# Mutations in a minibinder designed against argininosuccinate lyase

The target was argininosuccinate lyase from Hyphomicrobiales.

Target sequence: MQGFLGRLFATKRIAVPLSKPATVLKCALLGALAFVPLSTQAAFADKYPEKPIKIVVPFPAGGPTDVAARLIAQALSTRIGGTVVVENVGGAGGRIGAKAVAHAAPDGYTLLLGGTNVNALVGALYKNPGFDPIKSFAPVATICTDSMAMVITPRLPAKTFPEFVDYARKNPGKLQFGAPPGIYTHIVGEFVKIKTGTDLLFIPYKGGSPAISDALGGHIEVVFNNKSTLLNLIKDDQLRALAVTSAARWPELPEIPTLKELGLEGFPTEILFGLLAPAGTPAEIVEKLNHAVNDGLKSDEVRASVAKLGMEVKSGSVKDFDDALGEQVTAWTNIVNTAGIKVE

Starting binder sequence: MEELLIIDSEEKLLNLLEKLIKTGLMEDFIEVGSPEDRKVLREYHGEKGGNIEKILEYFRKNPDETFVMLYLFFKKMGYENVRIESDEEE

Modelled complex:
Amino acid sequence: MQGFLGRLFATKRIAVPLSKPATVLKCALLGALAFVPLSTQAAFADKYPEKPIKIVVPFPAGGPTDVAARLIAQALSTRIGGTVVVENVGGAGGRIGAKAVAHAAPDGYTLLLGGTNVNALVGALYKNPGFDPIKSFAPVATICTDSMAMVITPRLPAKTFPEFVDYARKNPGKLQFGAPPGIYTHIVGEFVKIKTGTDLLFIPYKGGSPAISDALGGHIEVVFNNKSTLLNLIKDDQLRALAVTSAARWPELPEIPTLKELGLEGFPTEILFGLLAPAGTPAEIVEKLNHAVNDGLKSDEVRASVAKLGMEVKSGSVKDFDDALGEQVTAWTNIVNTAGIKVE
Amino acid sequence: MEELLIIDSEEKLLNLLEKLIKTGLMEDFIEVGSPEDRKVLREYHGEKGGNIEKILEYFRKNPDETFVMLYLFFKKMGYENVRIESDEEE
Repeated sequence: MQGFLGRLFATKRIAVPLSKPATVLKCALLGALAFVPLSTQAAFADKYPEKPIKIVVPFPAGGPTDVAARLIAQALSTRIGGTVVVENVGGAGGRIGAKAVAHAAPDGYTLLLGGTNVNALVGALYKNPGFDPIKSFAPVATICTDSMAMVITPRLPAKTFPEFVDYARKNPGKLQFGAPPGIYTHIVGEFVKIKTGTDLLFIPYKGGSPAISDALGGHIEVVFNNKSTLLNLIKDDQLRALAVTSAARWPELPEIPTLKELGLEGFPTEILFGLLAPAGTPAEIVEKLNHAVNDGLKSDEVRASVAKLGMEVKSGSVKDFDDALGEQVTAWTNIVNTAGIKVE
Repeated sequence: MEELLIIDSEEKLLNLLEKLIKTGLMEDFIEVGSPEDRKVLREYHGEKGGNIEKILEYFRKNPDETFVMLYLFFKKMGYENVRIESDEEE
């Protein structure tokens, strides 16, 4: 069972709290005859929600998706008439959690905190991930957006993006950029490589934090990450900002241009965070959730919390979210195909 | 002080599968899978004597699906705060 065949649990495990109601497990394990078809659920379908709503975060606790999910879970709990809790279902760059929700009951009680990374980019990068990253879900609501800065080690003799491009072209294969595979920071980095003709070596990391640590230690030269992670490191000259991915410059870094200002267009400038339900979830549940999310996003407290994360609130209709995801799939698919990007 | 059931090895997965077969819950577990998972696993489960080794080999070849099915199964059985923990970060 060990060696290569033992890899099933090498990096992942499932943890099941044996809290109350442990009675349910005892009944289920002892009474296989207790299989009651959910056809008796008529008492539940009339009054949504009648039990806790679960938001699946497809990444470990503490990252940007998790923080956005916990913020909106609290805002929803005060507006939807029920308890909303977060469950972290990590692994495979978010595909395990996304797939779990895709196969969950379409009853409004299991939702995904997804968007750019686990829906749009999966749709662009994987031909057959075992579910459709778009059609397996009913979009519920956008919540917020994020953007990234491209930063380099200050030990390089480049201070601007054009100087860096010139330096990197003169040093093919010598400079490394680090990111977790298959998410925005990886693919936007590959986009920059292609558009600038630079031969940067991609180094896969298990997360954004290890890549930042290695850049700070001088082990790699280039990383992308968000404002909340990078702003103080940039202001303290520990990493040097060359560009931001957003449509407009960051107000905190007014001298740092956008990639668009630097002539790099045709890529999605926003990292979307939004709530999705399994496909087939009743439209009235989806709209109730959309209304509750959008109402929560009007709150000064929620807006301040989003801003503190370095993100921007993004409210809208179900259709707005569906359109935004579709547009991103198209744009990322074009980039992936043109650049020949492979993540598997 | 919550007590945790942790499945972090193939031995623990095998022990779970053996319990599911003995208690008649193996079909409930298979039902949470994708259509392809259900087709394959029902065939192996329906073999004379149940072919647990083929079932385990299927999971070895499909690690992501294994965790998806485990998560969905424990949720179906009424467990709360079920997590899949990974050495990946966002």

All structures and outcomes were computed, so statements about binding describe the predicted quality of the interface and were never tested experimentally.

(1) The binder mutations E65D and F67L were together predicted to be deleterious relative to the parent sequence, meaning the best design so far. In the parent's fifth helix, E65 formed a salt bridge with target K99, and F67 lay among target L8, F9, K12, R13 and I96. The mutant could not be placed reliably. Both replacements were smaller and may have fallen short of these partners, but their effects could not be separated.

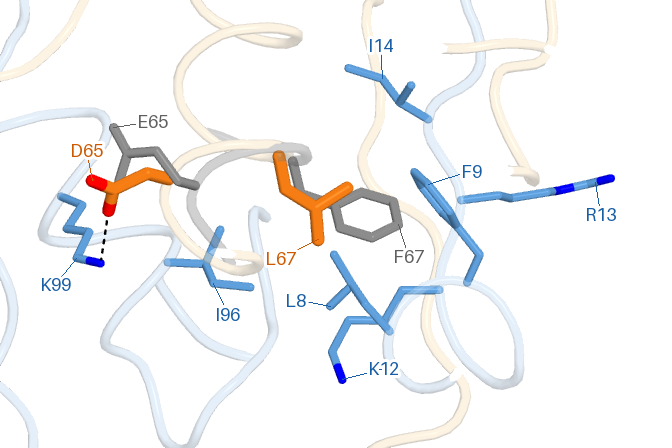
F67L and E65D are shown with old side chains in gray, new ones in orange and target residues, including F9, R13, I96 and K99, in blue. Dashes in these pictures mark polar contacts in a single prediction; a bond that most other predictions lack is treated as absent in the text.

(2) The I7W mutant was predicted to bind more weakly. I7, in the binder's first strand, had made a backbone hydrogen bond with target I14 and side-chain contacts with target F9 and I14. No dependable pose emerged with tryptophan, whose bulky ring may not have fitted beside the paired strands.

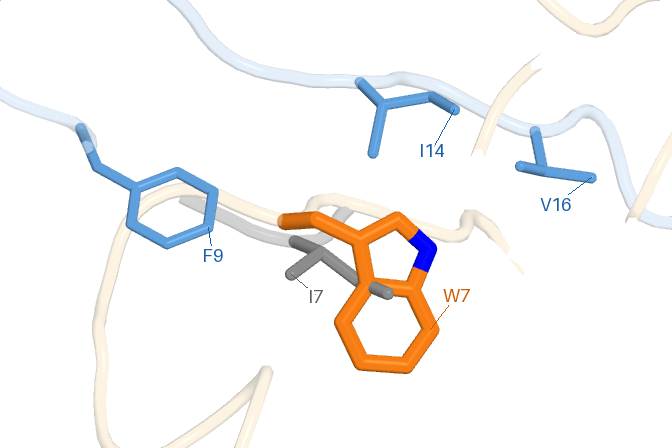
I7W is shown near target F9, I14 and V16, with the mutant superimposed on the earlier pose.

(3) Combining E65R with Y79F was predicted to be strongly deleterious, and left the binding mode uncertain. Arginine put a positive charge where E65 had paired with target K99, while phenylalanine removed the hydroxyl from a loop tyrosine resting against target V16 and L18. Charge repulsion was a plausible cause, although neither mutation was examined alone.

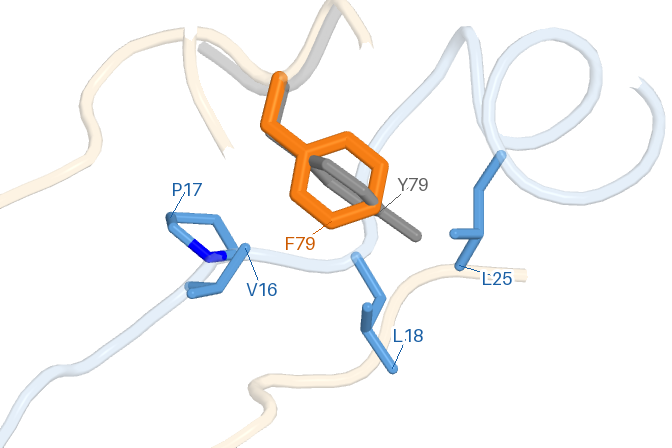
Y79F is shown near target V16, P17 and L18, with the mutant superimposed on the earlier pose.

(4) With F59G and E90W, the binder was predicted to bind more weakly. Binder F59, in the fourth helix, had only grazed target L8. The terminal E90 had nestled among target F59, G63, P64 and T65, hydrogen bonding to the T65 backbone and side chain. The mutant had no well-defined pose. Tryptophan may have disrupted this polar anchor, or glycine may have destabilized the helix.

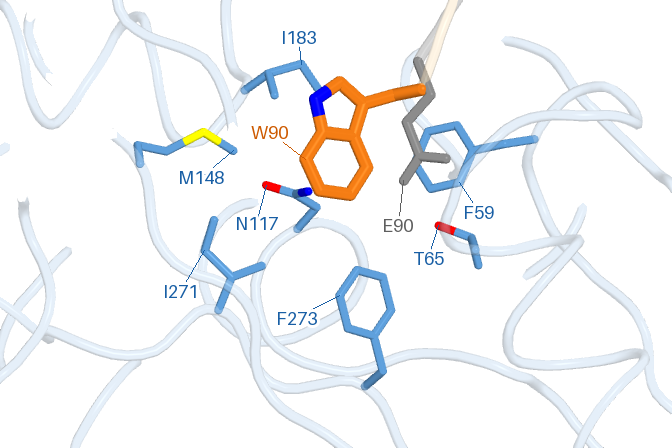
E90W is shown with target residues including F59, T65, N117 and F273.

(5) R60E was predicted to be neutral. Arginine in the binder's fourth helix had made only marginal contact with target L5, whereas glutamate lay against target F4 and L5. Neither the added contact nor the reversed charge appeared to matter much, and R60 was retained.

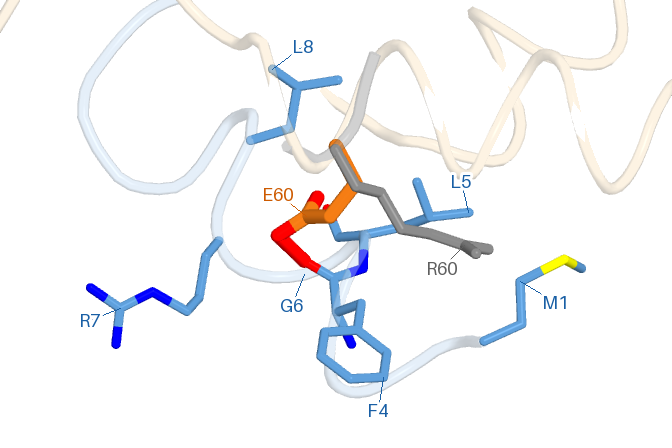
R60E is shown beside target F4, L5, R7 and L8.

(6) The D28E/D87E mutant was predicted to bind about as tightly as the parent sequence and was not kept. In the binder's second helix, E28 reached target P37, where aspartate had had no persistent partner. In the binder's tail, E87 preserved the backbone hydrogen bond to target T11 and the salt bridge to target K206, suggesting that either acid could serve. New contacts from binder N81 to target P17 and binder S86 to target G90 brought no evident gain.

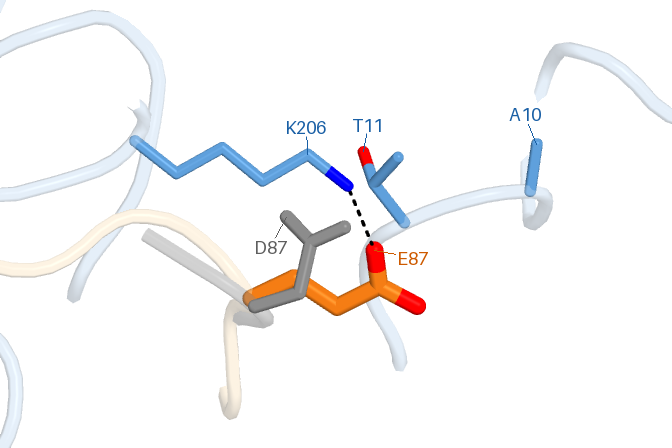
D87E is shown with target A10, T11 and K206.

(7) L4E and N81G were jointly predicted to be beneficial. In the binder's first strand, L4 had touched target P17, whereas E4 lay against target V16. In the loop before the second strand, G81 kept the backbone hydrogen bond that N81 had made to target E87. Binder E80, R83 and S86 gained contacts with target K54, A15 and K12, respectively. Glycine may have let the loop and strand settle closer, but neither mutation could be credited individually. This mutant became the parent sequence.

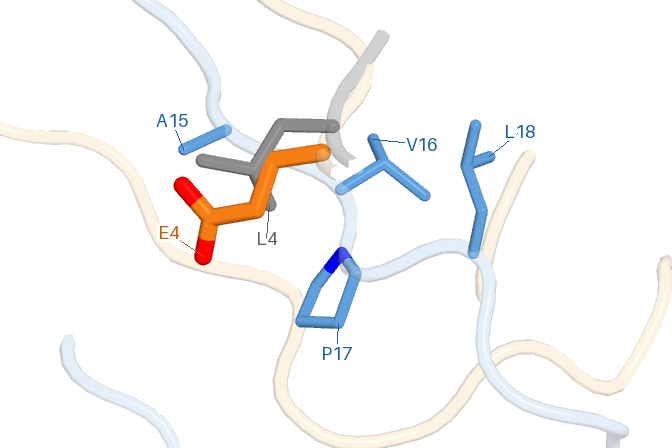
L4E is shown alongside target A15, V16, P17 and L18.

(8) The pair E2I and E65K was predicted to weaken binding sharply. Near the binder's N terminus, E2 had hydrogen bonded to target S19, which an isoleucine side chain cannot do. Lysine at position 65 replaced the salt bridge to target K99 with a potential repulsion. No reliable complex was obtained. The result resembled that of mutant 3, though again a second mutation clouded the role of charge.

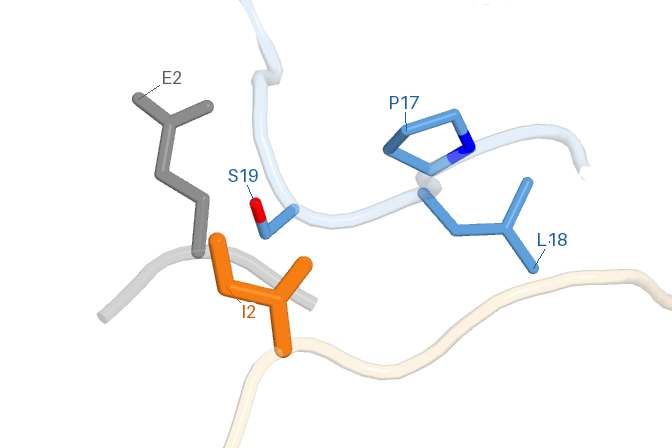
E2I is shown near target P17, L18 and S19.

(9) Introducing I6M and E10D was predicted to be neutral. Methionine took over the contacts of isoleucine with target R13 and A15, suggesting some latitude at this strand position. In the first helix, the shorter D10 only brushed target L8 and F9, against which E10 had rested, and binder E80 lost contact with target K54. The parent sequence stayed unchanged.

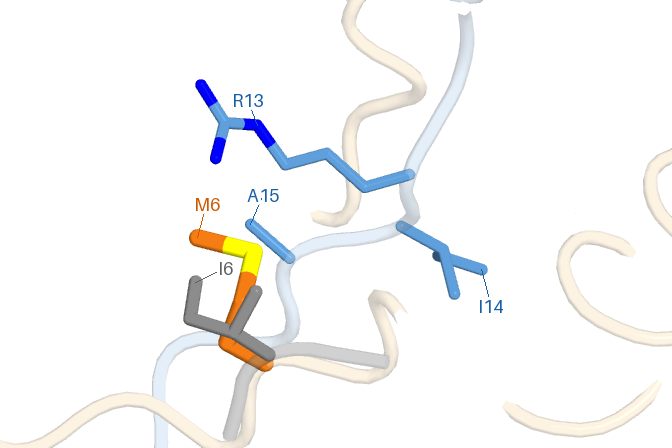
I6M is shown with target R13, I14 and A15.

(10) D28E alone was predicted to make no appreciable difference and was not adopted. Neither acid made a lasting target contact from the second helix, so the P37 contact of mutant 6 did not recur. Binder S86 also lost contact with target K12, at no apparent cost.

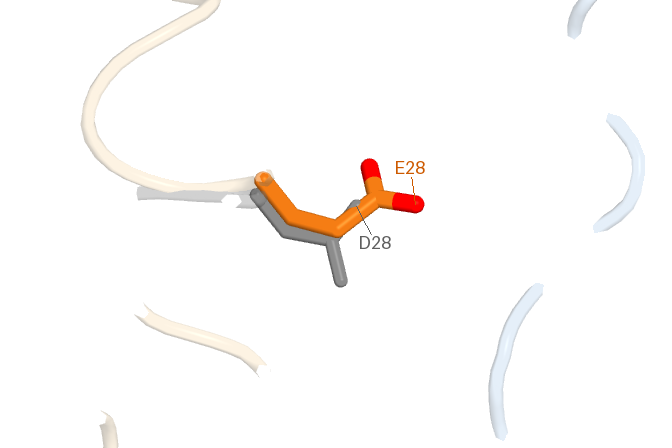
D28E is shown with no target residue near enough to be drawn.

(11) The I84A/E85A mutant was predicted to bind much more weakly. Both positions lay in the binder's second strand. I84 had contacted target I14 and V89 and made backbone hydrogen bonds with target N88 and G90. E85 had engaged target R13 through both its backbone and a salt bridge. Alanine can still form backbone bonds, so the lack of a credible pose suggested that one or both side chains were needed to hold the strand in place.

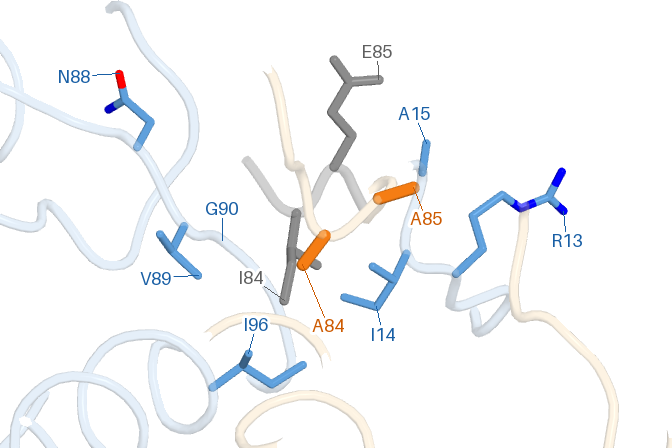
I84A and E85A are shown among target R13, I14, N88, V89 and G90.

(12) On its own, F67L was predicted to be strongly deleterious, and the binder could no longer be positioned with confidence. The phenyl ring had bridged target F9, K12 and R13 on one side and target I96 on the other. Leucine, though hydrophobic, probably lacked the size and flat face to fill that space. This mutation might therefore have sufficed to explain mutant 1.

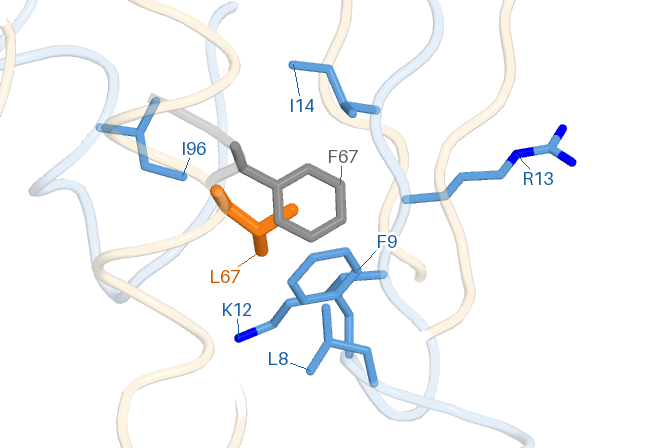
F67L is shown with target F9, K12, R13 and I96.

(13) K75S was predicted to make the binder bind much more tightly. K75, in the fifth helix, had been in slight contact with target K54, placing like charges close together. Serine instead hydrogen bonded to K54, and binder Y79 gained a backbone hydrogen bond to the same lysine, while binder E80 lost its contact there. A small, uncharged polar residue probably relieved repulsion and made room for these bonds. The mutation joined L4E and N81G in the parent sequence.

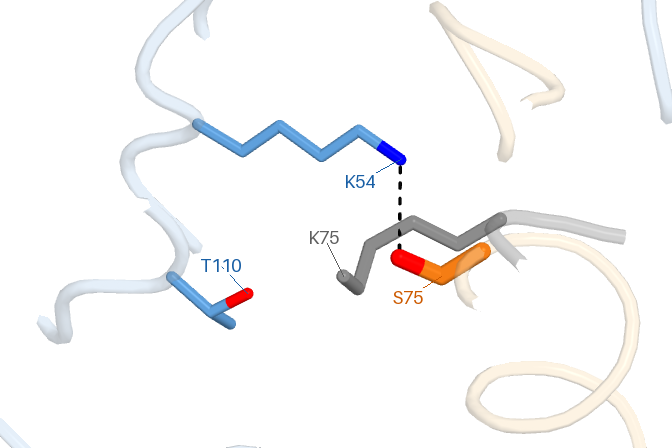
K75S is shown near target K54 and T110.

(14) Together, I7S and D64N were predicted to be highly deleterious, and the binder adopted a different pose. S7 had no stable target contact, where isoleucine had engaged target F9 and I14. In the fifth helix, D64 had formed a salt bridge with target R95 and touched I96, whereas N64 lay against target R70 and Q74, hydrogen bonding to R70. Loss of the hydrophobic anchor, the charge or both could have displaced the binder.

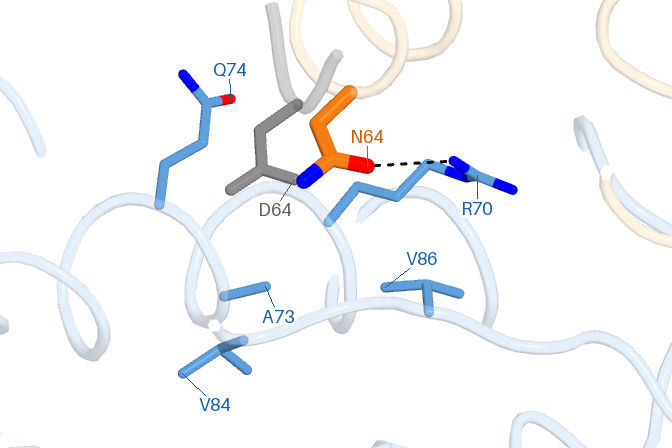
D64N is shown near target R70, A73 and Q74, with the old binder superimposed on the new pose.

(15) L25Y was predicted to be deleterious. Tyrosine kept the contact that leucine had made from the second helix to target F35 and added a hydrogen bond to the backbone of target V36, while binder E10 lost contact with target L8. These small changes did not readily explain the outcome, but showed that an extra hydrogen bond need not improve a prediction.

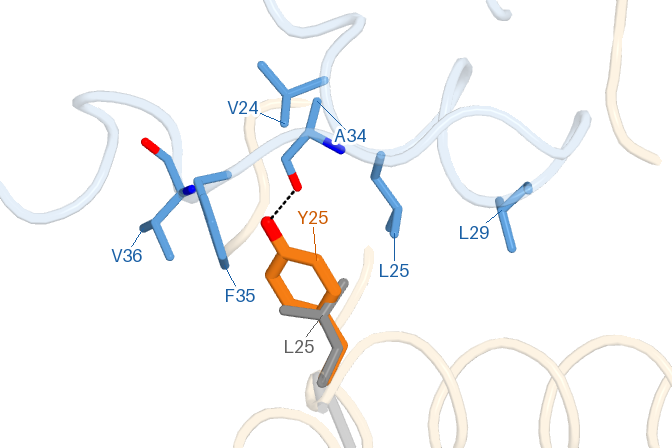
L25Y is shown with target L29, A34, F35 and V36.

(16) For E2A with L13A, binding was predicted to be far weaker. E2 had by then only skimmed target S19, while L13 in the first helix had rested against target F9. Neither alanine maintained a contact, and the pose shifted. Binder E3 and L5 lost their backbone hydrogen bonds to target L18 and V16, respectively, and new contacts with target F4 and F9 did not compensate. Removing leucine seemed the likelier cause, although it was not tested separately.

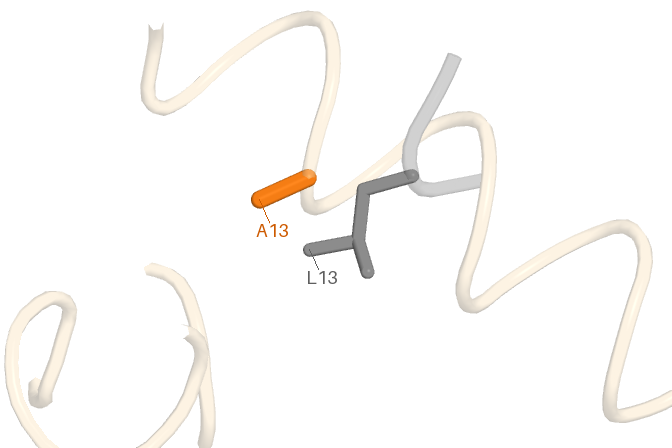
L13A is shown with the old binder superimposed on the new pose and no target residue within drawing range.

(17) L20S was predicted to be neutral and was not kept. Neither side chain made a sustained target contact from the first helix, which probably explained the tolerance. Binder E10 again lost contact with target L8, suggesting that this loss alone had not accounted for mutant 15.

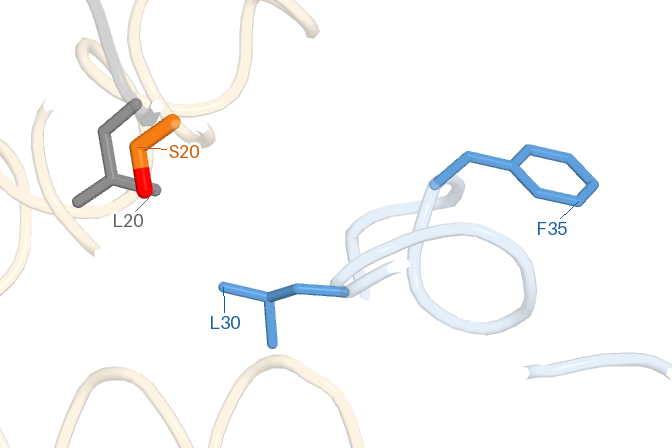
L20S is shown near target L30 and F35.

The best design overall was mutant 13, carrying L4E, N81G and K75S. It had a confidently modelled interface and was predicted to bind much more tightly than the starting binder.

Final binder sequence: MEEELIIDSEEKLLNLLEKLIKTGLMEDFIEVGSPEDRKVLREYHGEKGGNIEKILEYFRKNPDETFVMLYLFFSKMGYEGVRIESDEEE

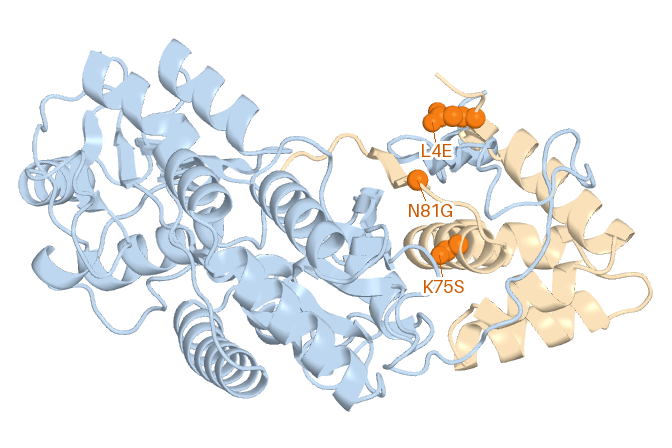
The final complex is shown with the target in pale blue, the binder in pale orange and the mutated side chains as orange spheres.

The predictions favored a binder whose two strands paired with the target segment from T11 to L18, with the second also bonding to target N88 and G90. Hydrophobic side chains accompanied this pairing, with binder I7 and L13 against target F9, and binder I7 and I84 against target I14. The fifth helix supplied the aromatic F67 between target F9 and I96, along with V68, Y71, L72 and F74, which were never varied. Binder acids met the target's positive charges, D64 at R95, E65 at K99, E85 at R13 and D87 at K206, while binder E90 hydrogen bonded to target T65. Support for these acids came only from contacts and paired mutations.

The clearest predicted gain came from a small, uncharged hydrogen-bonding residue at binder position 75, facing target K54. Glutamate at 4 and glycine at 81 were favored as a pair. The predictions argued against lysine at 75, leucine at 67, tryptophan at 7 and tyrosine at 25 and, less directly, against a positive charge at 65 or truncated side chains at 7, 13, 84 and 85. The substitutions tried at binder positions 6, 10, 20, 28, 60 and 87 were tolerated but offered no predicted advantage.